# Recognition of a HicB-like antitoxin by an antibody Fv

The target is a HicB-like antitoxin domain-containing protein from Cyanophyceae, possibly represented here by a single domain. Its binding site combines an acidic helix with neighbouring strands and loops. All structures and binding effects described here are computational predictions, not experimental measurements.

Target sequence: MKTFTAIIERDSQTNLYVGYVPGFPGAHSQGETLDELQQNLREVIEMLLEDTEPIFETEFIGTQQIILHSA

Starting Fv: VH: EVKLEESGGGLVQPGGSMKLSCAASGFTVSNAQMDWVRQSPEKGLEWVAEIKVKKGEIATNYAESVKGRFTISRDDSRSVVYLQMNNLKPEDTGIYYCTGSTFDYWGQGTTLTVSS VL: DIVLTQSPASLAVSLGQRATISCRASESVKRSKFTRLNWFQQKAGQPPKFLIYAASNRQSGVPARFSGSGSGTDFSLIIHPVEEDDTAVYFCQQTKSYPITFGGGTKLEIK

Backbone model:
Amino acid sequence: MKTFTAIIERDSQTNLYVGYVPGFPGAHSQGETLDELQQNLREVIEMLLEDTEPIFETEFIGTQQIILHSA
Amino acid sequence: EVKLEESGGGLVQPGGSMKLSCAASGFTVSNAQMDWVRQSPEKGLEWVAEIKVKKGEIATNYAESVKGRFTISRDDSRSVVYLQMNNLKPEDTGIYYCTGSTFDYWGQGTTLTVSS
Amino acid sequence: DIVLTQSPASLAVSLGQRATISCRASESVKRSKFTRLNWFQQKAGQPPKFLIYAASNRQSGVPARFSGSGSGTDFSLIIHPVEEDDTAVYFCQQTKSYPITFGGGTKLEIK
């Protein structure tokens, strides 16, 4: 079983969900719902892995909000 | 933001050599498939070469019309892809696009003219 | 080599109408469970832009009025409704086998 972490955003121009896997060029897609996006990303990743094998030298740990306190 | 910027095109006589460069940023080039695609009025879009990583090793493939004359390579530390072109022929004339991440991204192209 | 034959070579479509562009492959472009047929848009003076992958899936950022269909060897790009900004040449591409090949292009004009 292989897992990949996707970053999910909302495209302000199309108003669709877009997702991509950091460090895996080409592993991105879009969808009208998060479920559709997940299915589309799965298909794209499966298709890419038939022809390539990315090497990740870093591990995704998570996200952290950095707050700046304005004066 | 992803950027691909080609350079190195120009006018060259038949039999000559030219080296194209493609500077890439905004994505992990070492994990990407990178390609050169050329375009001419006579042949339209024509795939030229690819470079990628497969099973931990660099793999390259070429169109038959350029095998033995062209060499694709890359420098991952500088995020640059190269196309070395030797023994150029008039039919190599066209706009050469650098394209990355399995054709997701394209540069603006650099023009090669092979003419006497 | 897999030959991709596009038709028509050009078409003119009224604003708001449907444009249908055909691509026929000389052999199947399916490898494993995926159909390796893509569509690109190229506006004058610009590089190609990726529109459709795997015959029917829109790339990120591509409007819903672009759709792809087909299987086996016969494929279509459908643009509905056509807008002024759609004036371009459209190309199909196969990535099933080497060499990677493109169709000859279809020029769309808005009349």

Numbering is sequential along each chain and follows no antibody scheme. Binder residues are marked VH or VL, and unmarked residues belong to the target.

At the start, VL lies along the helix carrying E43, E46, M47, E50 and D51 and reaches the strand from H28 to Q30. VH gathers around P25 in an adjacent loop and also meets H28 and D51. Each variant is built on the running best, initially the starting Fv, and compared with it.

## 1. VL position 34

Changing F to H at VL position 34, in CDR-L1, leaves predicted binding about the same. The phenyl ring rests against E43, E46, M47 and E50; the imidazole keeps the first three and hydrogen-bonds to E46. VL R31 and VL N57 gain polar contacts while VL S32 loses one, so gains and losses may cancel. The change is not kept.

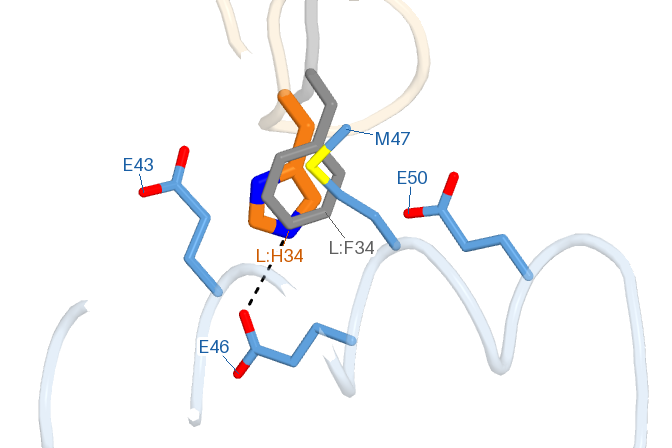
F to H at VL 34 beside E43, E46, M47 and E50, with the old side chain gray, the new one orange and target residues blue. Throughout, dashed lines are the polar contacts of just the one model drawn; the text goes by what most predictions agree on, which may be fewer bonds.

## 2. VH positions 31 and 104

With N to M at VH position 31 and D to S at VH position 104, the modelled interaction gets weaker. VH N31 normally hydrogen-bonds to the backbone of G23 and I55, which methionine cannot replicate, and serine may be too short to replace the bond from VH D104 to H28. The variant has no reliable pose, so both explanations are tentative.

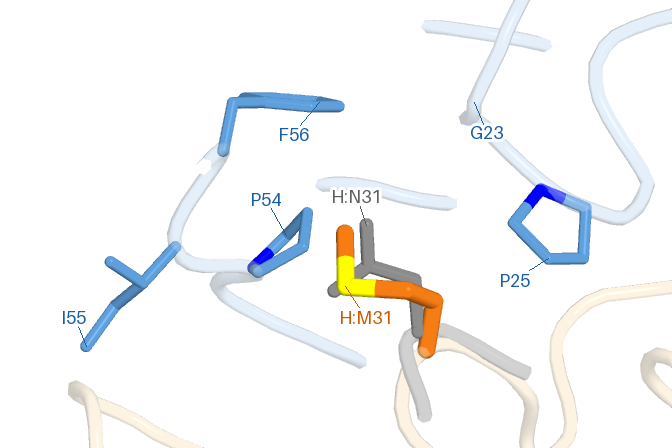
N to M at VH 31, with G23, P25, P54 and I55.

## 3. VL positions 34 and 58

F to R at VL position 34, together with R to H at VL position 58, gives a poorer predicted binder. VL R58 only grazes Q30, whereas VL F34 covers part of the helix. Arginine might suit the glutamates there but lacks a ring to lay against M47. Its placement is uncertain, and neither change can be singled out.

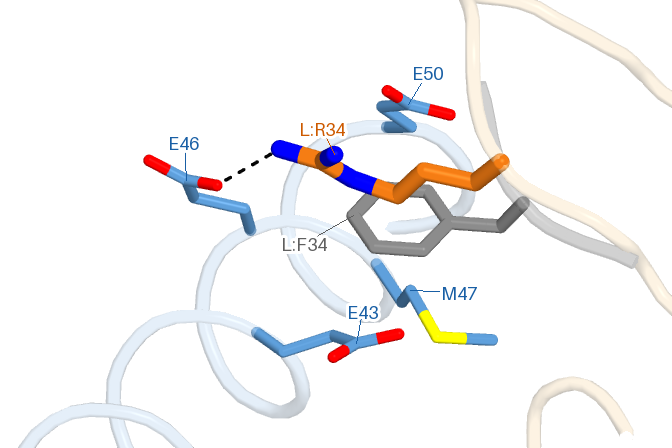
F to R at VL 34, with E43, E46, M47 and E50.

## 4. VH position 52 and VL position 36

The variant with K to L at VH position 52 and R to K at VL position 36 is predicted to bind more weakly. VH K52 donates a hydrogen bond to the D51 backbone, and VL R36 lies against M47 while pairing with E50 and D51. Leucine has no side-chain donor, and lysine may bridge two carboxylates less readily than arginine. No dependable pose emerges to test either idea.

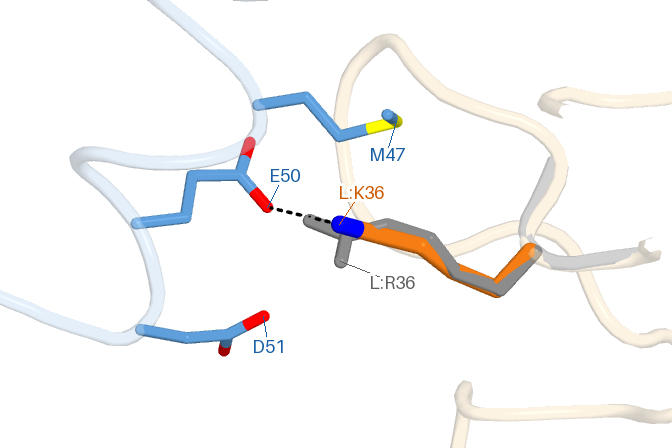
R to K at VL 36, with M47, E50 and D51.

## 5. VL positions 36 and 53

R to Y at VL position 36 plus Y to F at VL position 53 is expected to hurt. The first removes the charge facing E50 and D51. The second, in the framework, preserves the ring that meets V44 and M47 but removes the hydroxyl available to S29. Either loss could matter, and the new contacts are unresolved.

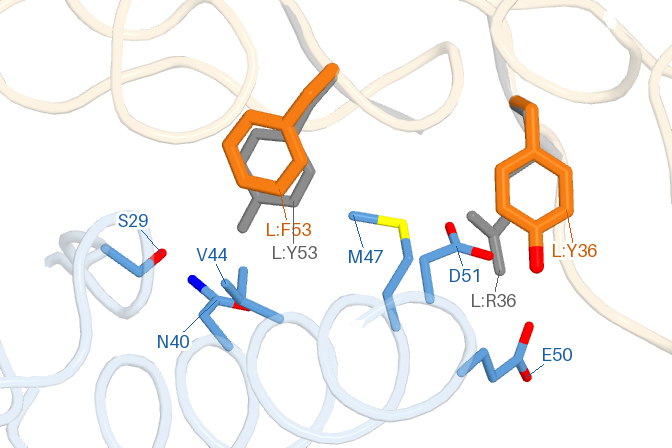
R to Y at VL 36 and Y to F at VL 53, laid onto the earlier design's pose near S29, V44, M47, E50 and D51.

## 6. VH position 104

On its own, D to K at VH position 104 weakens the modelled interaction. This CDR-H3 aspartate touches and hydrogen-bonds to H28. Although the lysine cannot be placed reliably, the result suggests that this part of an otherwise acidic site prefers a hydrogen-bond acceptor.

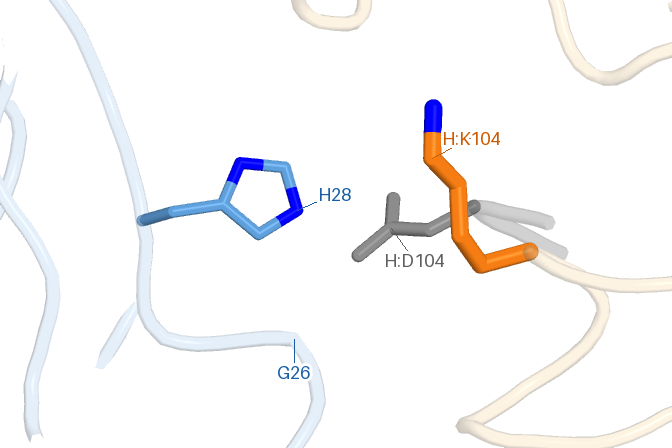
D to K at VH 104, with G26 and H28.

## 7. VH position 104 and VL position 36

Combining D to K at VH position 104 with R to S at VL position 36 yields a poorer predicted binder. The side chains that engage H28 and the E50/D51 pair are both replaced, and the pose is uncertain. Since the lysine is unfavorable alone, the serine's contribution cannot be judged.

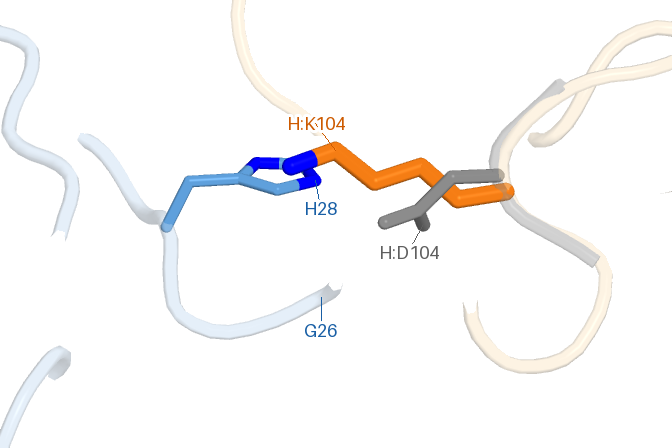
D to K at VH 104, laid onto the earlier design's pose near G26 and H28.

## 8. VH position 101 and VL position 34

With S to A at VH position 101 and F to H at VL position 34, the Fv is predicted to bind more tightly. Alanine, like serine, sits against P25, and the histidine again bonds to E46. VH K52 gains a salt bridge to D51 and VL R31 one to E50, while VH N31 loses touch with P25.

The histidine alone is neutral, which points to the alanine, at least in this pairing. A methyl group plausibly suits the nonpolar proline ring better than a hydroxyl does. Both changes enter the running best.

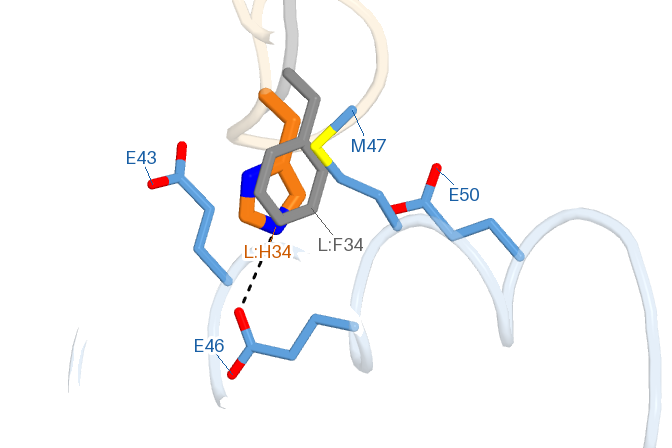
F to H at VL 34, with E43, E46, M47 and E50.

## 9. VH positions 27 and 53

F to S at VH position 27 with V to T at VH position 53 makes the modelled interaction much weaker, with no trustworthy pose. VH V53 bonds to E53 backbone to backbone, which threonine could also do. Serine cannot reproduce the broad face that VH F27 presents to P25, making it the likelier cause.

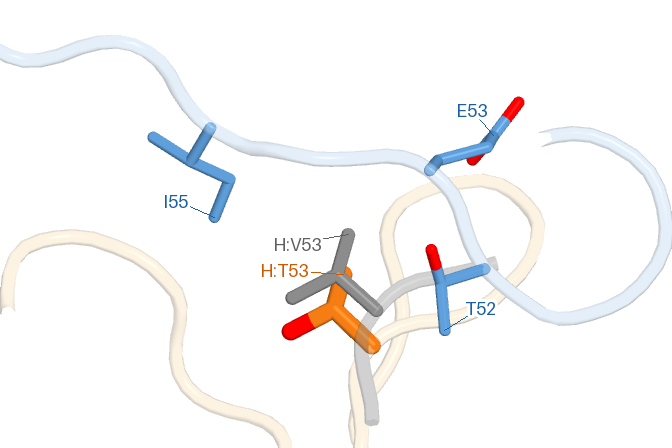
V to T at VH 53, with T52, E53 and I55.

## 10. VH position 53 and VL position 57

V to T at VH position 53 and N to K at VL position 57 produce a better predicted binder. The threonine preserves the backbone bond to E53. In CDR-L2, asparagine's bond to E43 gives way to one from lysine to N40, and VH N31 regains P25. Added positive charge near the acidic helix may help, though the two effects are not separated. Both changes are carried forward, and the tolerance of threonine further implicates VH S27 in variant 9.

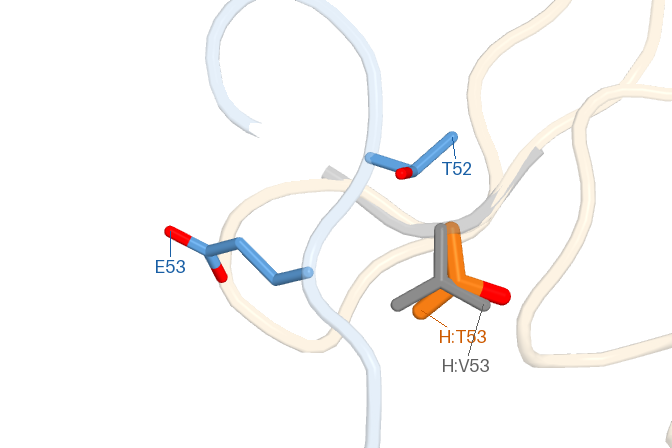
V to T at VH 53, with T52 and E53.

## 11. VL position 59

Q to A at VL position 59 makes little difference to predicted binding. The hydrogen bond to Q30 uses the binder's backbone and survives the shortening, which probably explains the tolerance. VH D104 and VL Y53 lose some packing, and the running best keeps glutamine.

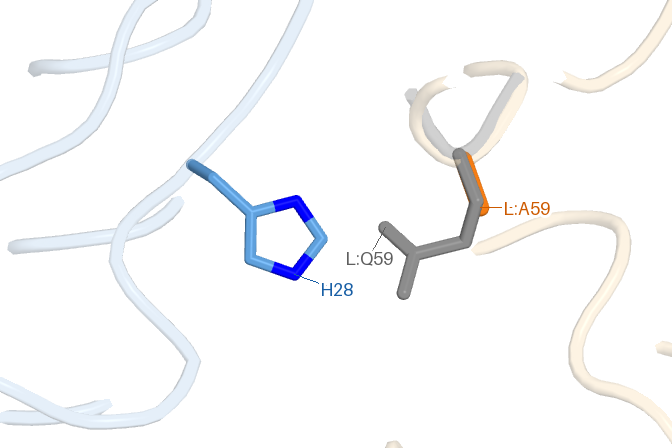
Q to A at VL 59, with H28.

## 12. VH positions 27 and 31

A variant carrying F to R at VH position 27 and N to S at VH position 31 is predicted to bind far more weakly. Both original CDR-H1 residues touch P25. A charged group replaces the ring, and serine may not span the G23 and I55 backbones as the amide does. The pose is undetermined, and either change or both could be responsible.

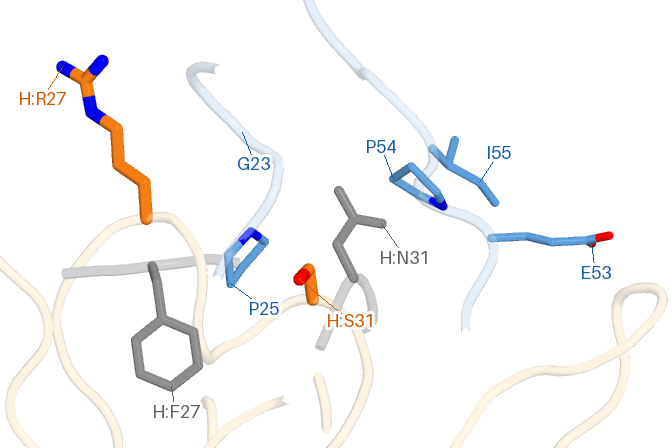
F to R at VH 27 and N to S at VH 31, laid onto the earlier design's pose near G23, P25, P54 and I55.

## 13. VH position 55

The modelled interaction is essentially unchanged by K to N at VH position 55. Both residues bond to E53 through their backbone, and VH G56 adds a similar bond in the variant. The charge on this CDR-H2 side chain seems dispensable, but the change is not adopted.

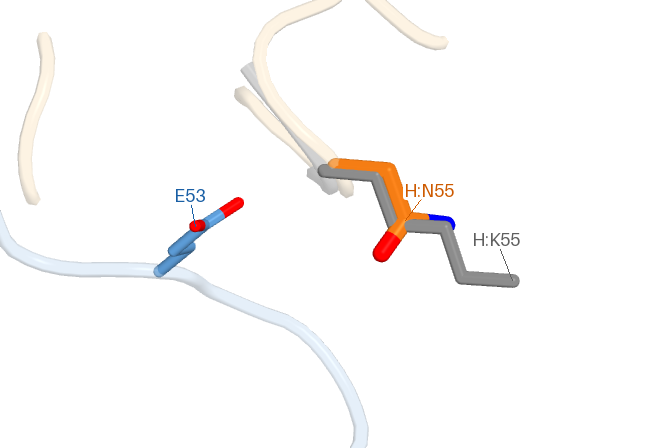
K to N at VH 55, with E53.

## 14. VH position 27

F to Y at VH position 27 is expected to hurt. Both rings lie against P25, so the contacts do not explain the loss. The added hydroxyl may be awkward to accommodate.

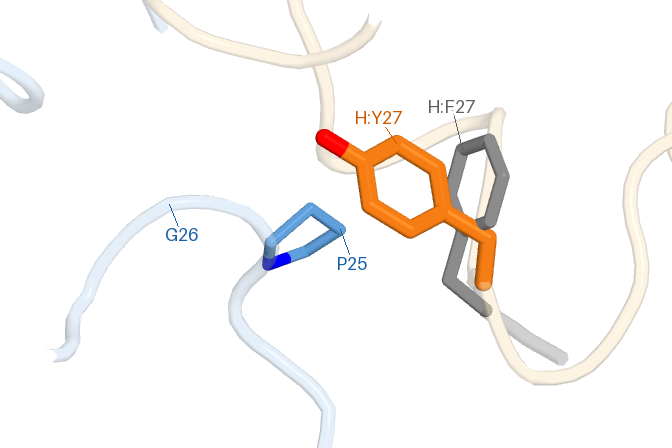
F to Y at VH 27, with P25 and G26.

## 15. VH position 33

With Q to R at VH position 33, the modelled interaction gets stronger. Glutamine only brushes D51 and T52, whereas arginine lies against D51 and forms a salt bridge with it. This pairing apparently outweighs the costs: VL R31 loses its bridge to D51, VH T53 loses its bond to E53, and acidic VH E50 comes close to D51. The variant becomes the running best.

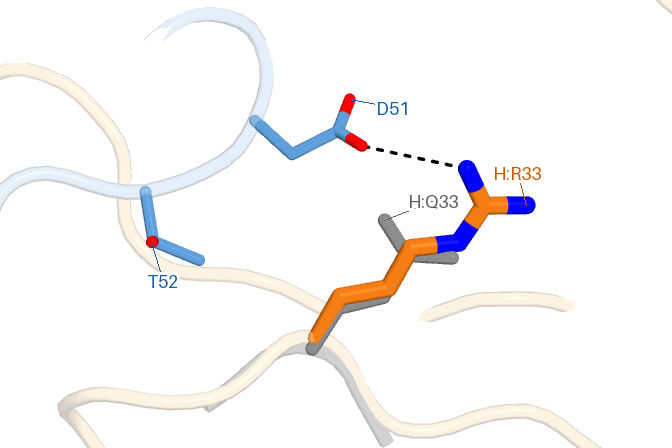
Q to R at VH 33, with D51 and T52.

## 16. VH positions 104 and 105

D to G at VH position 104 and Y to L at VH position 105 make a poorer predicted binder. The bond to H28 and tyrosine's light touch on P25 and G26 disappear, and neither replacement holds a lasting contact. VH N31 also loses P25. The result fits a role for the aspartate without isolating it.

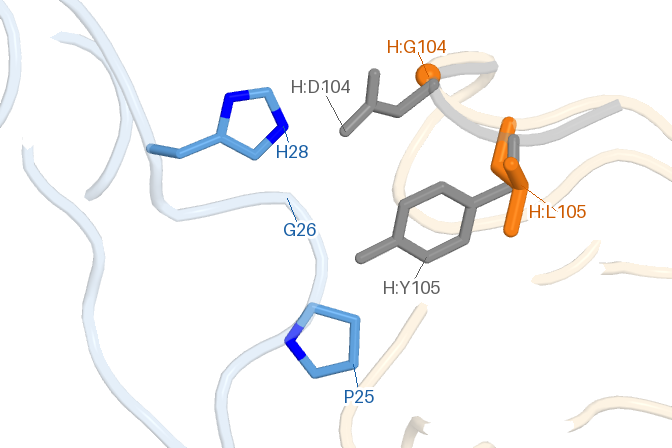
D to G at VH 104 and Y to L at VH 105, with P25, G26 and H28.

## 17. VL positions 34 and 60

After H to F at VL position 34 and S to T at VL position 60, the Fv is predicted to bind more tightly. The restored phenyl ring trades a hydrogen bond to E46 for packing against it, still touching E43 and M47. Threonine keeps serine's bond to H28, drops the one to the S29 backbone and gains contact with V18. VL R36 loses contact with M47.

Threonine's extra methyl is a plausible source of the gain, given the earlier tie between the two rings, but it is not tested alone. Both changes are kept.

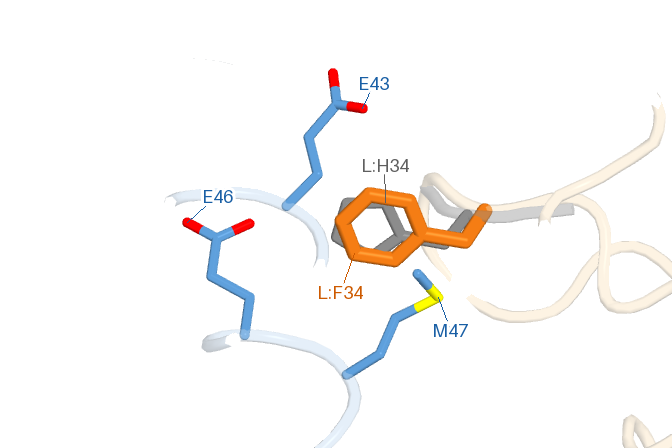
H to F at VL 34, with E43, E46 and M47.

## 18. VH position 27 and VL position 34

F to T at VH position 27 together with F to I at VL position 34 weakens the modelled interaction. Threonine scarcely reaches P25, and isoleucine retains E43 and M47 but not E46. VL K33 loses its salt bridge to E46, although VL R36 regains M47. The smaller, branched side chains probably cover these surfaces less well than the rings do.

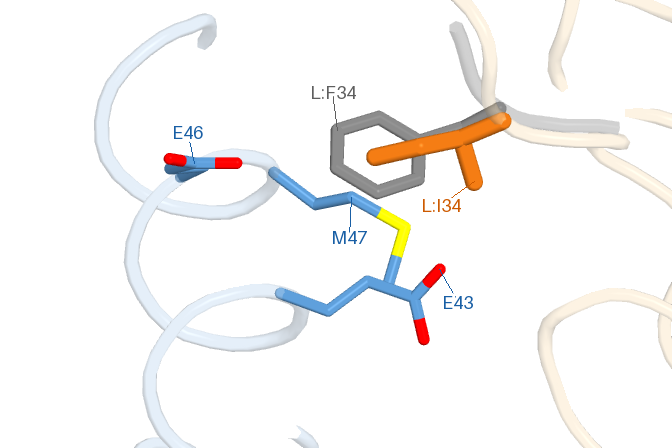
F to I at VL 34, with E43, E46 and M47.

## What the target wants from a binder

Variant 17 is the overall best, a far better predicted binder than the starting Fv, with a confidently modelled interface. It carries Q to R at position 33, V to T at 53 and S to A at 101 in VH, and N to K at 57 and S to T at 60 in VL.

Final Fv: VH: EVKLEESGGGLVQPGGSMKLSCAASGFTVSNARMDWVRQSPEKGLEWVAEIKTKKGEIATNYAESVKGRFTISRDDSRSVVYLQMNNLKPEDTGIYYCTGATFDYWGQGTTLTVSS VL: DIVLTQSPASLAVSLGQRATISCRASESVKRSKFTRLNWFQQKAGQPPKFLIYAASKRQTGVPARFSGSGSGTDFSLIIHPVEEDDTAVYFCQQTKSYPITFGGGTKLEIK

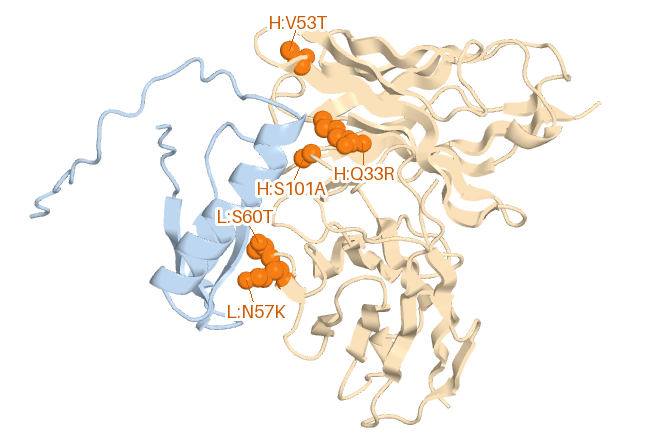
The final complex, with the target pale blue, the binder pale orange and side chains that differ from the start as orange spheres.

Along the helix, the predictions favor well-placed positive charges: VH R33 and VH K52 at D51, VL R31 and VL R36 at E50, VL K33 at E46 and VL K57 at E43. Rings cover M47, with phenylalanine or histidine at VL 34 and tyrosine at VL 53.

Around P25, they favor nonpolar contact from VH F27 and VH A101, with VH N31 bonding to the nearby target backbone. At H28, they favor an acceptor at VH 104 and a small hydroxyl-bearing residue at VL 60, where threonine also reaches V18. VH 55 and VL 59 interact through their backbones and tolerate the changes tried.

The predictions argue against lysine at VH 104 and even tyrosine at VH 27. Every variant replacing VH F27, VH N31, VH D104 or VL R36 is a poorer predicted binder, although for VH N31 and VL R36 that evidence comes only from paired changes.